# Side-chain swaps in a minibinder against a Nocardia WhiB family regulator

The target is a WhiB family transcriptional regulator from Nocardia.

Target sequence: MTETAFPTWRDRAACRDHDPELWFPLPSQTATTARAICVDCPVRRACGAEALTTGENFGIRAGFSMSNERAALRVFLDVVSGLCDTCGREMHVKINLRTCAECRRVARGEAGDHEAVRAHIEHLREVARMTIRDIANRAGVARATVRDIGTGARTAITSDTATRILAVEPAGVRV

Starting binder sequence: SEKERRKEVLELVKKAFELVDIMNYKAKDNPELMKLIKEMNGNTAFSFAYYQADPEFAFELIQEALSIAEEIEKKA

A model of the two together, with the target as the first chain:
Amino acid sequence: MTETAFPTWRDRAACRDHDPELWFPLPSQTATTARAICVDCPVRRACGAEALTTGENFGIRAGFSMSNERAALRVFLDVVSGLCDTCGREMHVKINLRTCAECRRVARGEAGDHEAVRAHIEHLREVARMTIRDIANRAGVARATVRDIGTGARTAITSDTATRILAVEPAGVRV
Amino acid sequence: SEKERRKEVLELVKKAFELVDIMNYKAKDNPELMKLIKEMNGNTAFSFAYYQADPEFAFELIQEALSIAEEIEKKA
Repeated sequence: MTETAFPTWRDRAACRDHDPELWFPLPSQTATTARAICVDCPVRRACGAEALTTGENFGIRAGFSMSNERAALRVFLDVVSGLCDTCGREMHVKINLRTCAECRRVARGEAGDHEAVRAHIEHLREVARMTIRDIANRAGVARATVRDIGTGARTAITSDTATRILAVEPAGVRV
Repeated sequence: SEKERRKEVLELVKKAFELVDIMNYKAKDNPELMKLIKEMNGNTAFSFAYYQADPEFAFELIQEALSIAEEIEKKA
């Protein structure tokens, strides 16, 4: 082991040139200045990954609040630009996903686990141009539920919620 | 272009976080408004998470956040 007690990436962190208190806002503050600085940080992803690993629960890391945005930070770290193994299209690649949502939806074709529900949400958004709000209203579920499933933040879905979302048909589709 | 959409989304995300600050200050101790502000913040944070990788989805998320902001203004 050749590394010091500090990760070497910390030496390149953009926040080192700024008042550290910007990263420790009061609970009612969103720390917009700190978040903007993190956008251009060359070690942003390493910073965010460490924060999740160490279990930090306050302050701003990688531009995200550790008190109430940990799920969004996890999504940020999981979303990697890449190419779909099936169709070659540019896509978001989570660590464990190598195919785009459209190809996954085509391959499944049926009701199933959270991946099938997420793929259906993506289909409704992209093909039918439905908003998260439209989908939630049609399915009779909370807007945050559709958002959390659609972003990949929620993987535990009740069969009732899955059935309701999967039953939503694209707007303007006729039999 | 995706480059232009990424810039657009990031600018909206920054404005939405600033708006959350204002709303948190004004809506202190109102549970109904605090719940909506939390939802707005969540949509903004997920938009921020996605804007580089999927700027179109990020745009949808931030538009939902701004729609919630309008709902908050009506109830405030």

All structures and binding effects described here are predicted by computation, and none has been measured experimentally.

## Trial 1: E18S

E18S, in binder helix 1, is computed to be about neutral. The glutamate rests against target T32, whereas the shorter serine only grazes T30 and T32, suggesting that this contact contributes little. The starting design remains the baseline, the best design so far, on which each trial builds.

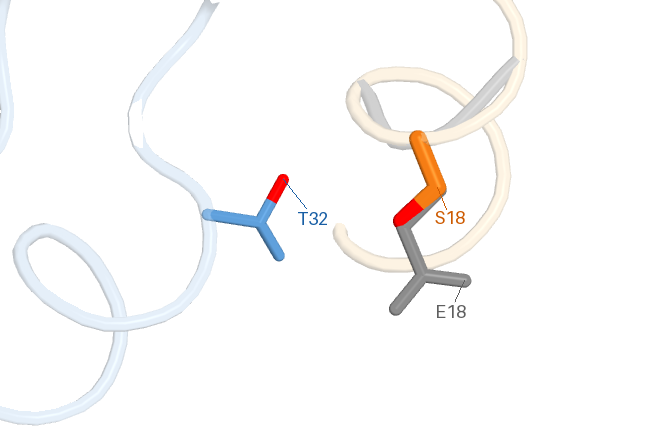
E18S beside target T32, with the old side chain in gray, the new one in orange and the target in blue. Here and below, any dashes link polar atoms that lie close in one sampled model; a bond that most other predictions lack is treated as absent in the text.

## Trial 2: G42E+A45S

G42E+A45S, in helix 2, gives a better predicted binder and becomes the baseline. G42 hardly reaches target R147, but E42 forms a salt bridge with it, while binder E39 loses its backbone hydrogen bond to that arginine. S45 lies against target E69, as the alanine does. The charge pair or the replacement of a flexible helical glycine may help, but neither swap is tested alone.

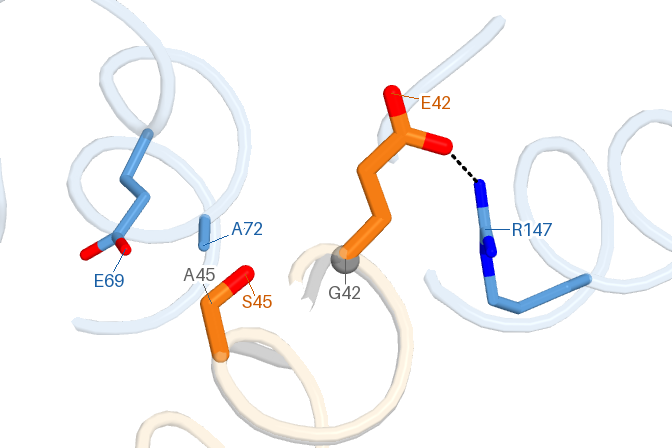
G42E+A45S with target E69, A72 and R147.

## Trial 3: N43Y

The helix 2 swap N43Y is computed to be unfavorable and is dropped. The asparagine only brushes target R147, while the tyrosine lies against I132 and R147. However, binder L61 loses contact with R147, and binder E64 loses its salt bridge to target R143. The bulky ring may displace more than it adds.

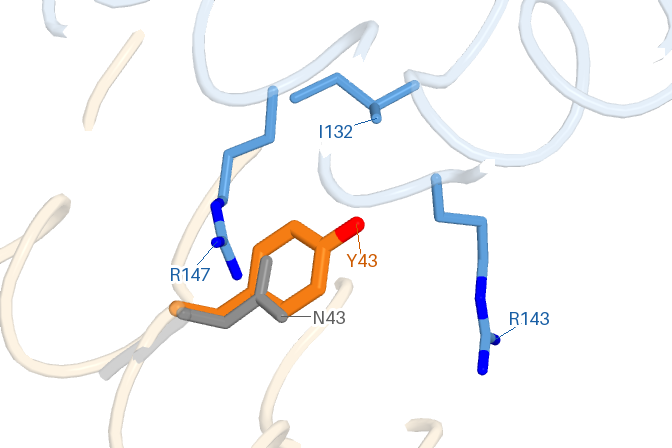
N43Y with target I132, R143 and R147.

## Trial 4: E64K

With E64K in helix 3, the design is a better predicted binder, and the swap is carried forward. E64 forms salt bridges with target R133 and R143, whereas the positively charged lysine finds no lasting partner. The salt bridges from binder E39 to R143 and from binder E42 to target R147 also disappear, as does the contact of binder F46 with R147. Meanwhile, binder A49 gains target V75. The arginine-rich patch therefore seems dispensable, although these changes do not clearly explain the gain.

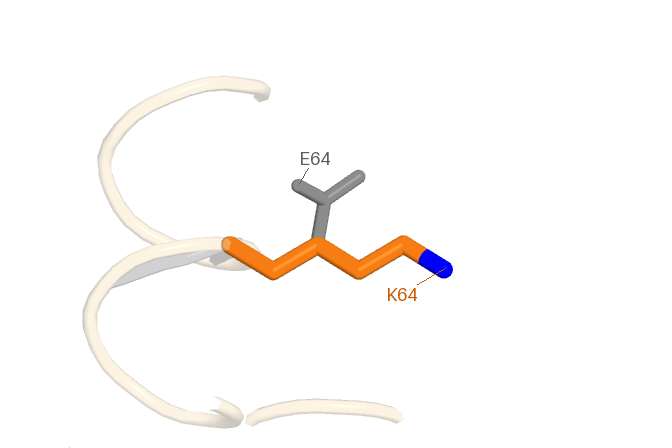
E64K, with the old binder laid onto the new pose and no target residue near enough to draw.

## Trial 5: D21I

D21I, in helix 1, is computed to be strongly unfavorable. The aspartate sits against Q29 and T30 in a polar target loop. Isoleucine meets S28 of that loop instead, and binder L10 loses target V39. A branched hydrocarbon probably suits this polar surface poorly and may disturb the seating of the helix.

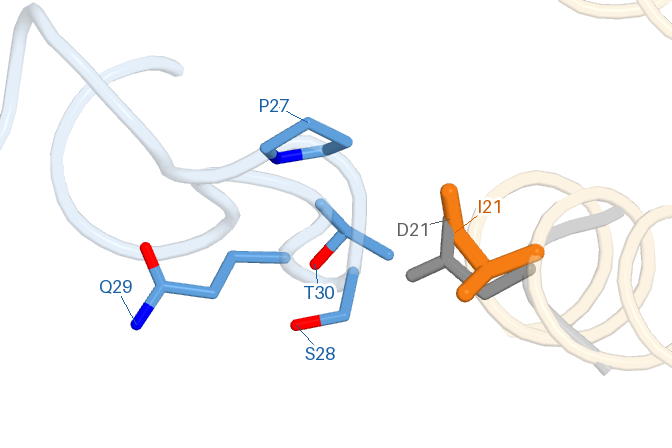
D21I with target P27, S28, Q29 and T30, the old binder overlaid on the new pose.

## Trial 6: E18I

E18I yields a much poorer predicted binder. Both side chains touch target T32 from helix 1, so the contacts do not explain the loss. Since serine is tolerated on an earlier baseline, the position may prefer a polar residue.

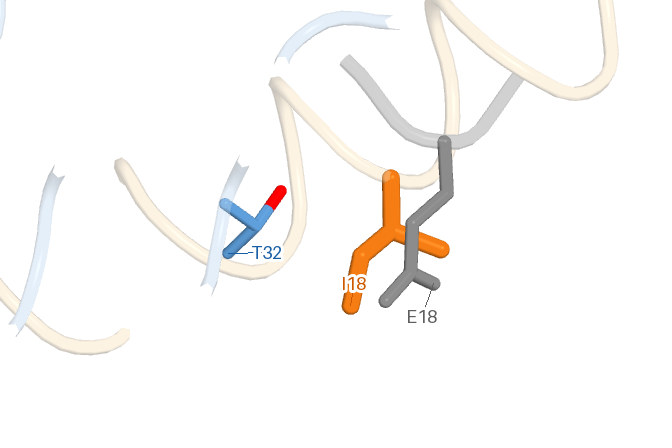
E18I beside target T32.

## Trial 7: R6K+A49L

The pair R6K+A49L is computed to be highly unfavorable, and no reliable binding arrangement emerges. R6, in helix 1, has no persistent target contact, whereas A49, in helix 2, nestles among target F64, A72, V75 and F76. Leucine plausibly overfills this hydrophobic site, although its effect is not separated from that of R6K.

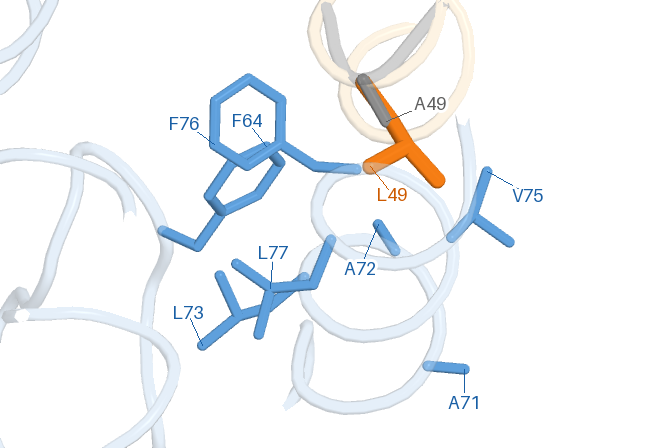
A49L laid onto the earlier design's pose, with target F64, A71, A72, L73, V75, F76 and L77.

## Trial 8: A49H

A49H alone makes a far poorer predicted binder. Again the binder cannot be placed with confidence. Histidine is larger and more polar than alanine, and the result supports the inference that the nonpolar space between target F64, A72, V75 and F76 admits little more than a methyl group.

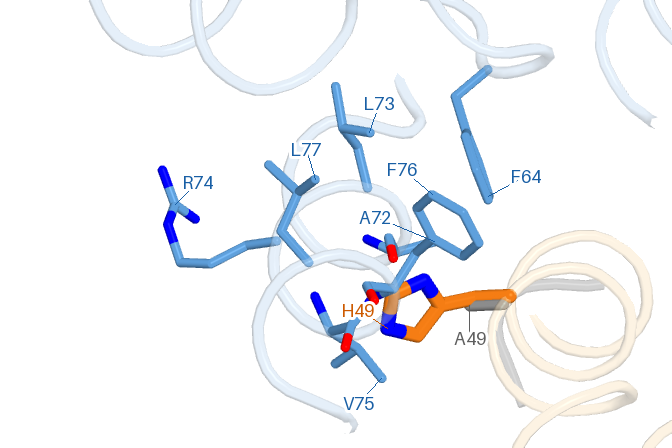
A49H laid onto the earlier design's pose, with target F64, A72, L73, R74, V75, F76 and L77.

## Trial 9: F46L+F48W

F46L+F48W, in helix 2, is computed to be strongly unfavorable. F46 covers target A71, A72 and V75, of which leucine retains only A72. F48 meets target V39, G63 and F64, and tryptophan trades G63 for R35. Reduced hydrophobic coverage at position 46, a poorly fitting larger ring at position 48, or both could be responsible.

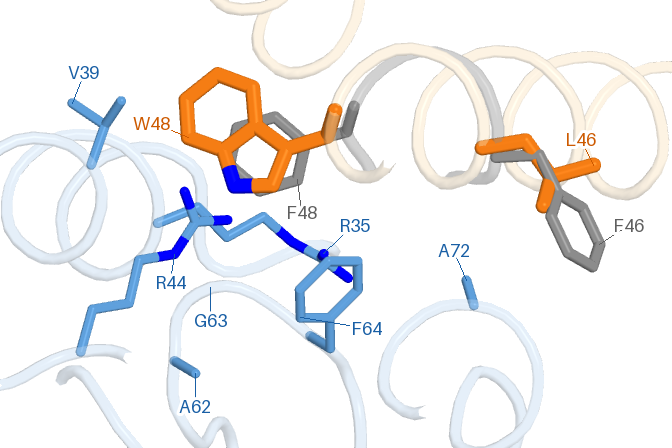
F46L+F48W with target R35, V39, R44, A62, G63, F64 and A72.

## Trial 10: F46W

The F46W variant is a much poorer predicted binder. Tryptophan keeps the phenylalanine's contacts with target A71, A72 and V75, and binder S45 even gains a hydrogen bond to target E69. The contacts leave the result unexplained, though the larger ring may sit awkwardly against the target helix.

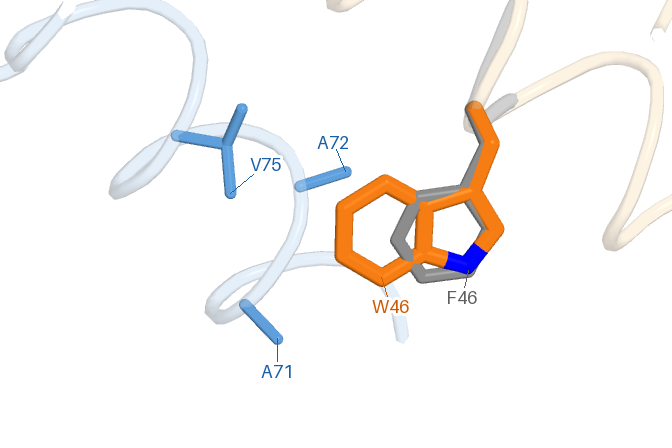
F46W with target A71, A72 and V75, the old binder overlaid on the new pose.

## Trial 11: R6I+F46L

Together, R6I+F46L are computed to be unfavorable. Neither arginine nor isoleucine at position 6 engages the target steadily, while L46 keeps target A72 and gives up A71 and V75. The cost could come from this thinner packing or from placing a hydrophobic residue away from the interface in helix 1.

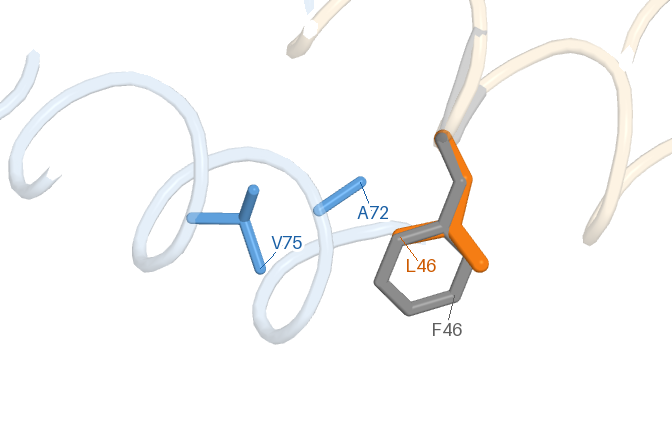
F46L with target A72 and V75, the old binder overlaid on the new pose.

## Trial 12: F17L

F17L, in helix 1, produces a far poorer predicted binder, so the baseline still carries only G42E+A45S+E64K. Both residues make a backbone hydrogen bond to target T30 and lean on target R35, so no lost partner accounts for the drop. A flat aromatic face may suit the arginine better than leucine's branched tip.

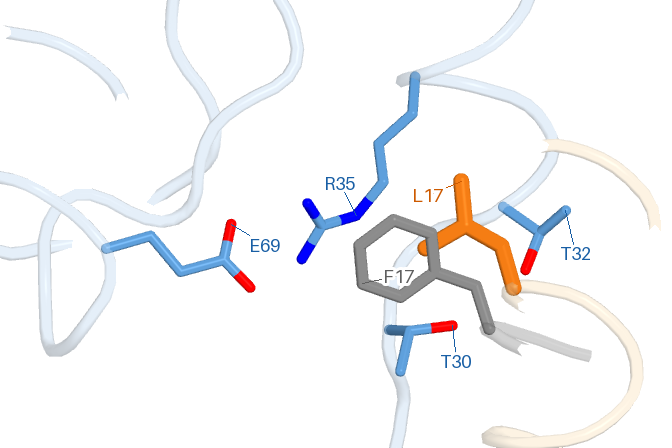
F17L with target T30, T32, R35 and E69.

## Trial 13: K14M

K14M, also in helix 1, is computed to be favorable and joins the baseline. Lysine only skims target A36, whereas methionine settles against both R35 and A36. Its flexible, uncharged chain probably covers the nonpolar parts of this target helix without bringing a positive charge near the arginine.

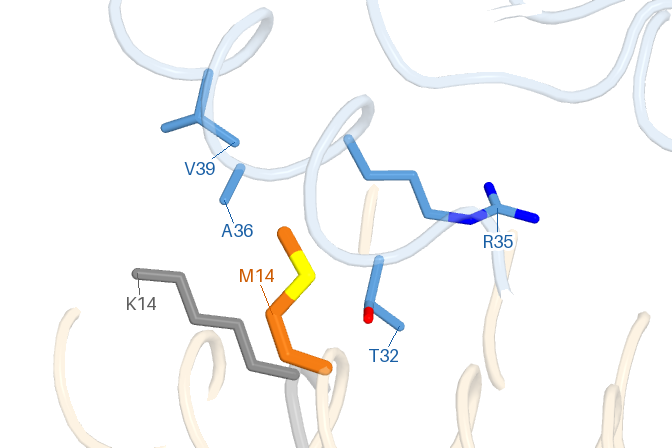
K14M with target T32, R35, A36 and V39.

## Trial 14: F48V

With F48V, the design is a much poorer predicted binder. Phenylalanine spans target V39, G63 and F64 from helix 2, but valine reaches only F64. The binder moves on the target, its A49 gaining target A72 and its Y25 losing target P27. Valine appears too short to anchor the helix here.

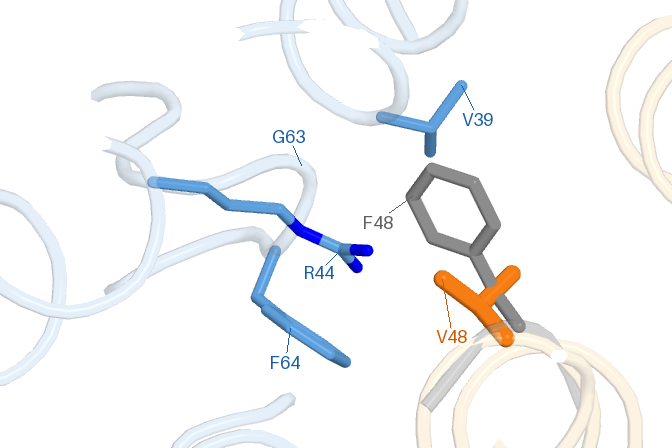
F48V with target V39, R44, G63 and F64, the old binder overlaid on the new pose.

## Trial 15: F46L

On its own, F46L leaves predicted binding essentially unchanged, and the baseline keeps F46. Leucine loses target A71 but this time holds V75 as well as A72, which may be enough hydrophobic coverage. This points toward the accompanying swaps in trials 9 and 11, although the baseline has since gained M14 and the comparison is inexact.

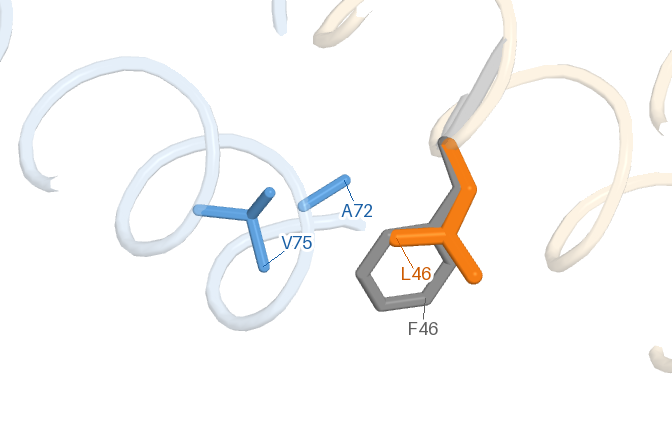
F46L beside target A72 and V75, with the old binder laid onto the new pose.

## Trial 16: S45T

S45T, in helix 2, is computed to be unfavorable. Threonine keeps the serine's contact with target E69, adds a hydrogen bond to it and reaches target F64. In helix 1, binder F17 gains packing and a backbone hydrogen bond with target T30, and binder E18 meets target T32. However, binder D21 loses its hydrogen bond to the target A31 backbone, and binder Y25 leaves target P27 and S28. These loop contacts may be worth more than those gained.

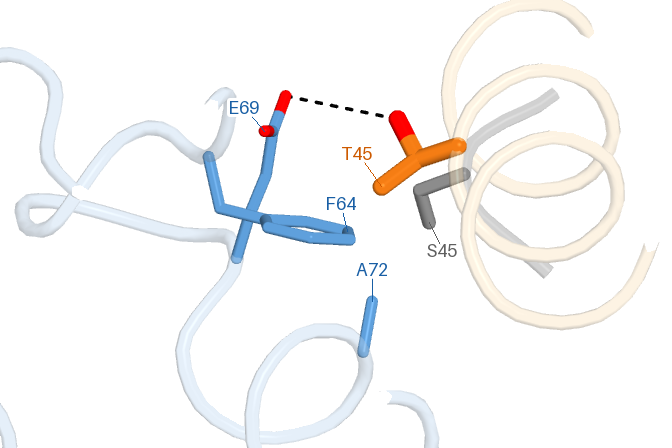
S45T with target F64, E69 and A72.

## Trial 17: F17D+D21K

The helix 1 pair F17D+D21K gives a poorer predicted binder. D17 replaces ring packing against target R35 with a salt bridge, but lies near the like charge of target E69. K21 keeps target T30, adds Q29 and hydrogen-bonds to the backbone of P27 instead of A31. Binder E18 and F48 gain target T30 and R35, respectively, while binder L10 and Y25 lose target V39 and P27. Repulsion and lost nonpolar packing may outweigh the gains, but the two swaps cannot be separated.

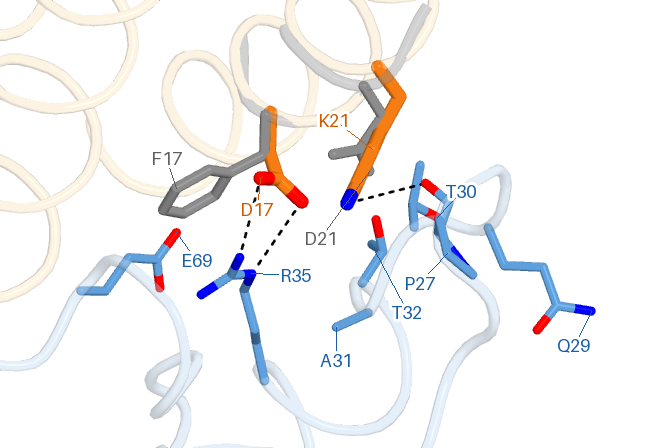
F17D+D21K with target P27, Q29, T30, A31, T32, R35 and E69, the old binder overlaid on the new pose.

## Trial 18: A49E+A53L

A49E+A53L, in helix 2, is computed to be strongly unfavorable. In the baseline, A49 fits against target F64, V75 and F76, and A53 against target V79. The variant binds in a different modelled arrangement, where neither new side chain holds a target contact. Burying a charge at position 49 would probably be costly, and added bulk at position 53 may contribute.

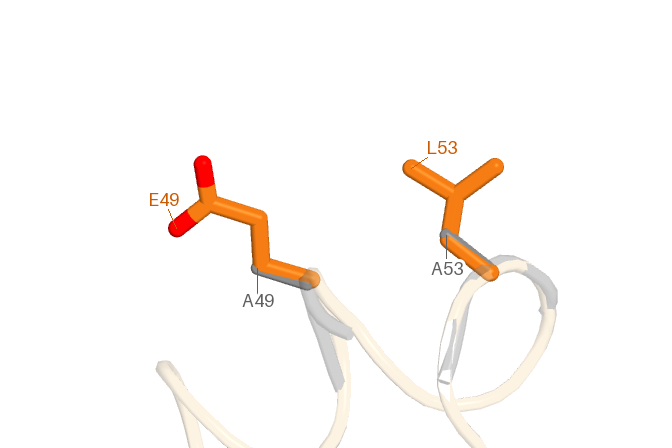
A49E+A53L, with the old binder laid onto the new pose and no target residue near enough to draw.

## The final design: K14M+G42E+A45S+E64K

The best design is the baseline set in trial 13. It is a far better predicted binder than the starting design, and its interface is modelled with confidence.

Final binder sequence: SEKERRKEVLELVMKAFELVDIMNYKAKDNPELMKLIKEMNENTSFSFAYYQADPEFAFELIQKALSIAEEIEKKA

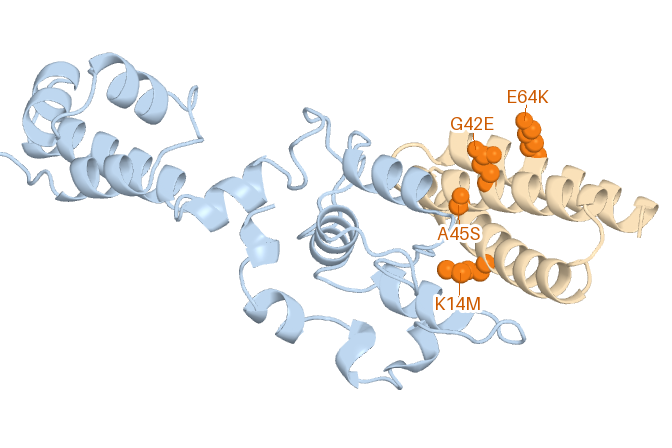
The whole final complex, with the target in pale blue, the binder in pale orange and the side chains of K14M+G42E+A45S+E64K as orange spheres.

## What the predictions favor

The predictions favor an interface carried by binder helices 1 and 2. In helix 2, F48 spans target V39, G63 and F64, and a small A49 fits against F64, V75 and F76. Binder position 46 accepts phenylalanine or, in the final background, leucine. Binder Y50 and A53 extend the hydrophobic face to target V79. Binder N41 and S45 meet target E69, with serine preferred over threonine at position 45.

In helix 1, the predictions favor methionine at position 14 and phenylalanine at position 17, both against target R35, with a polar residue at position 18 and aspartate at position 21 beside target T30 and A31. Binder L10 and Y25 flank these residues, touching target V39 and the P27–S28 loop, respectively.

The swaps to avoid are bulk or charge at binder position 49, valine and possibly tryptophan at 48, tryptophan at 46, tyrosine at 43, leucine at 17, and isoleucine at 18 or 21. Salt bridges to target R133, R143 and R147 appear unnecessary, and the predictions reward closely fitted side chains more consistently than additional polar bonds.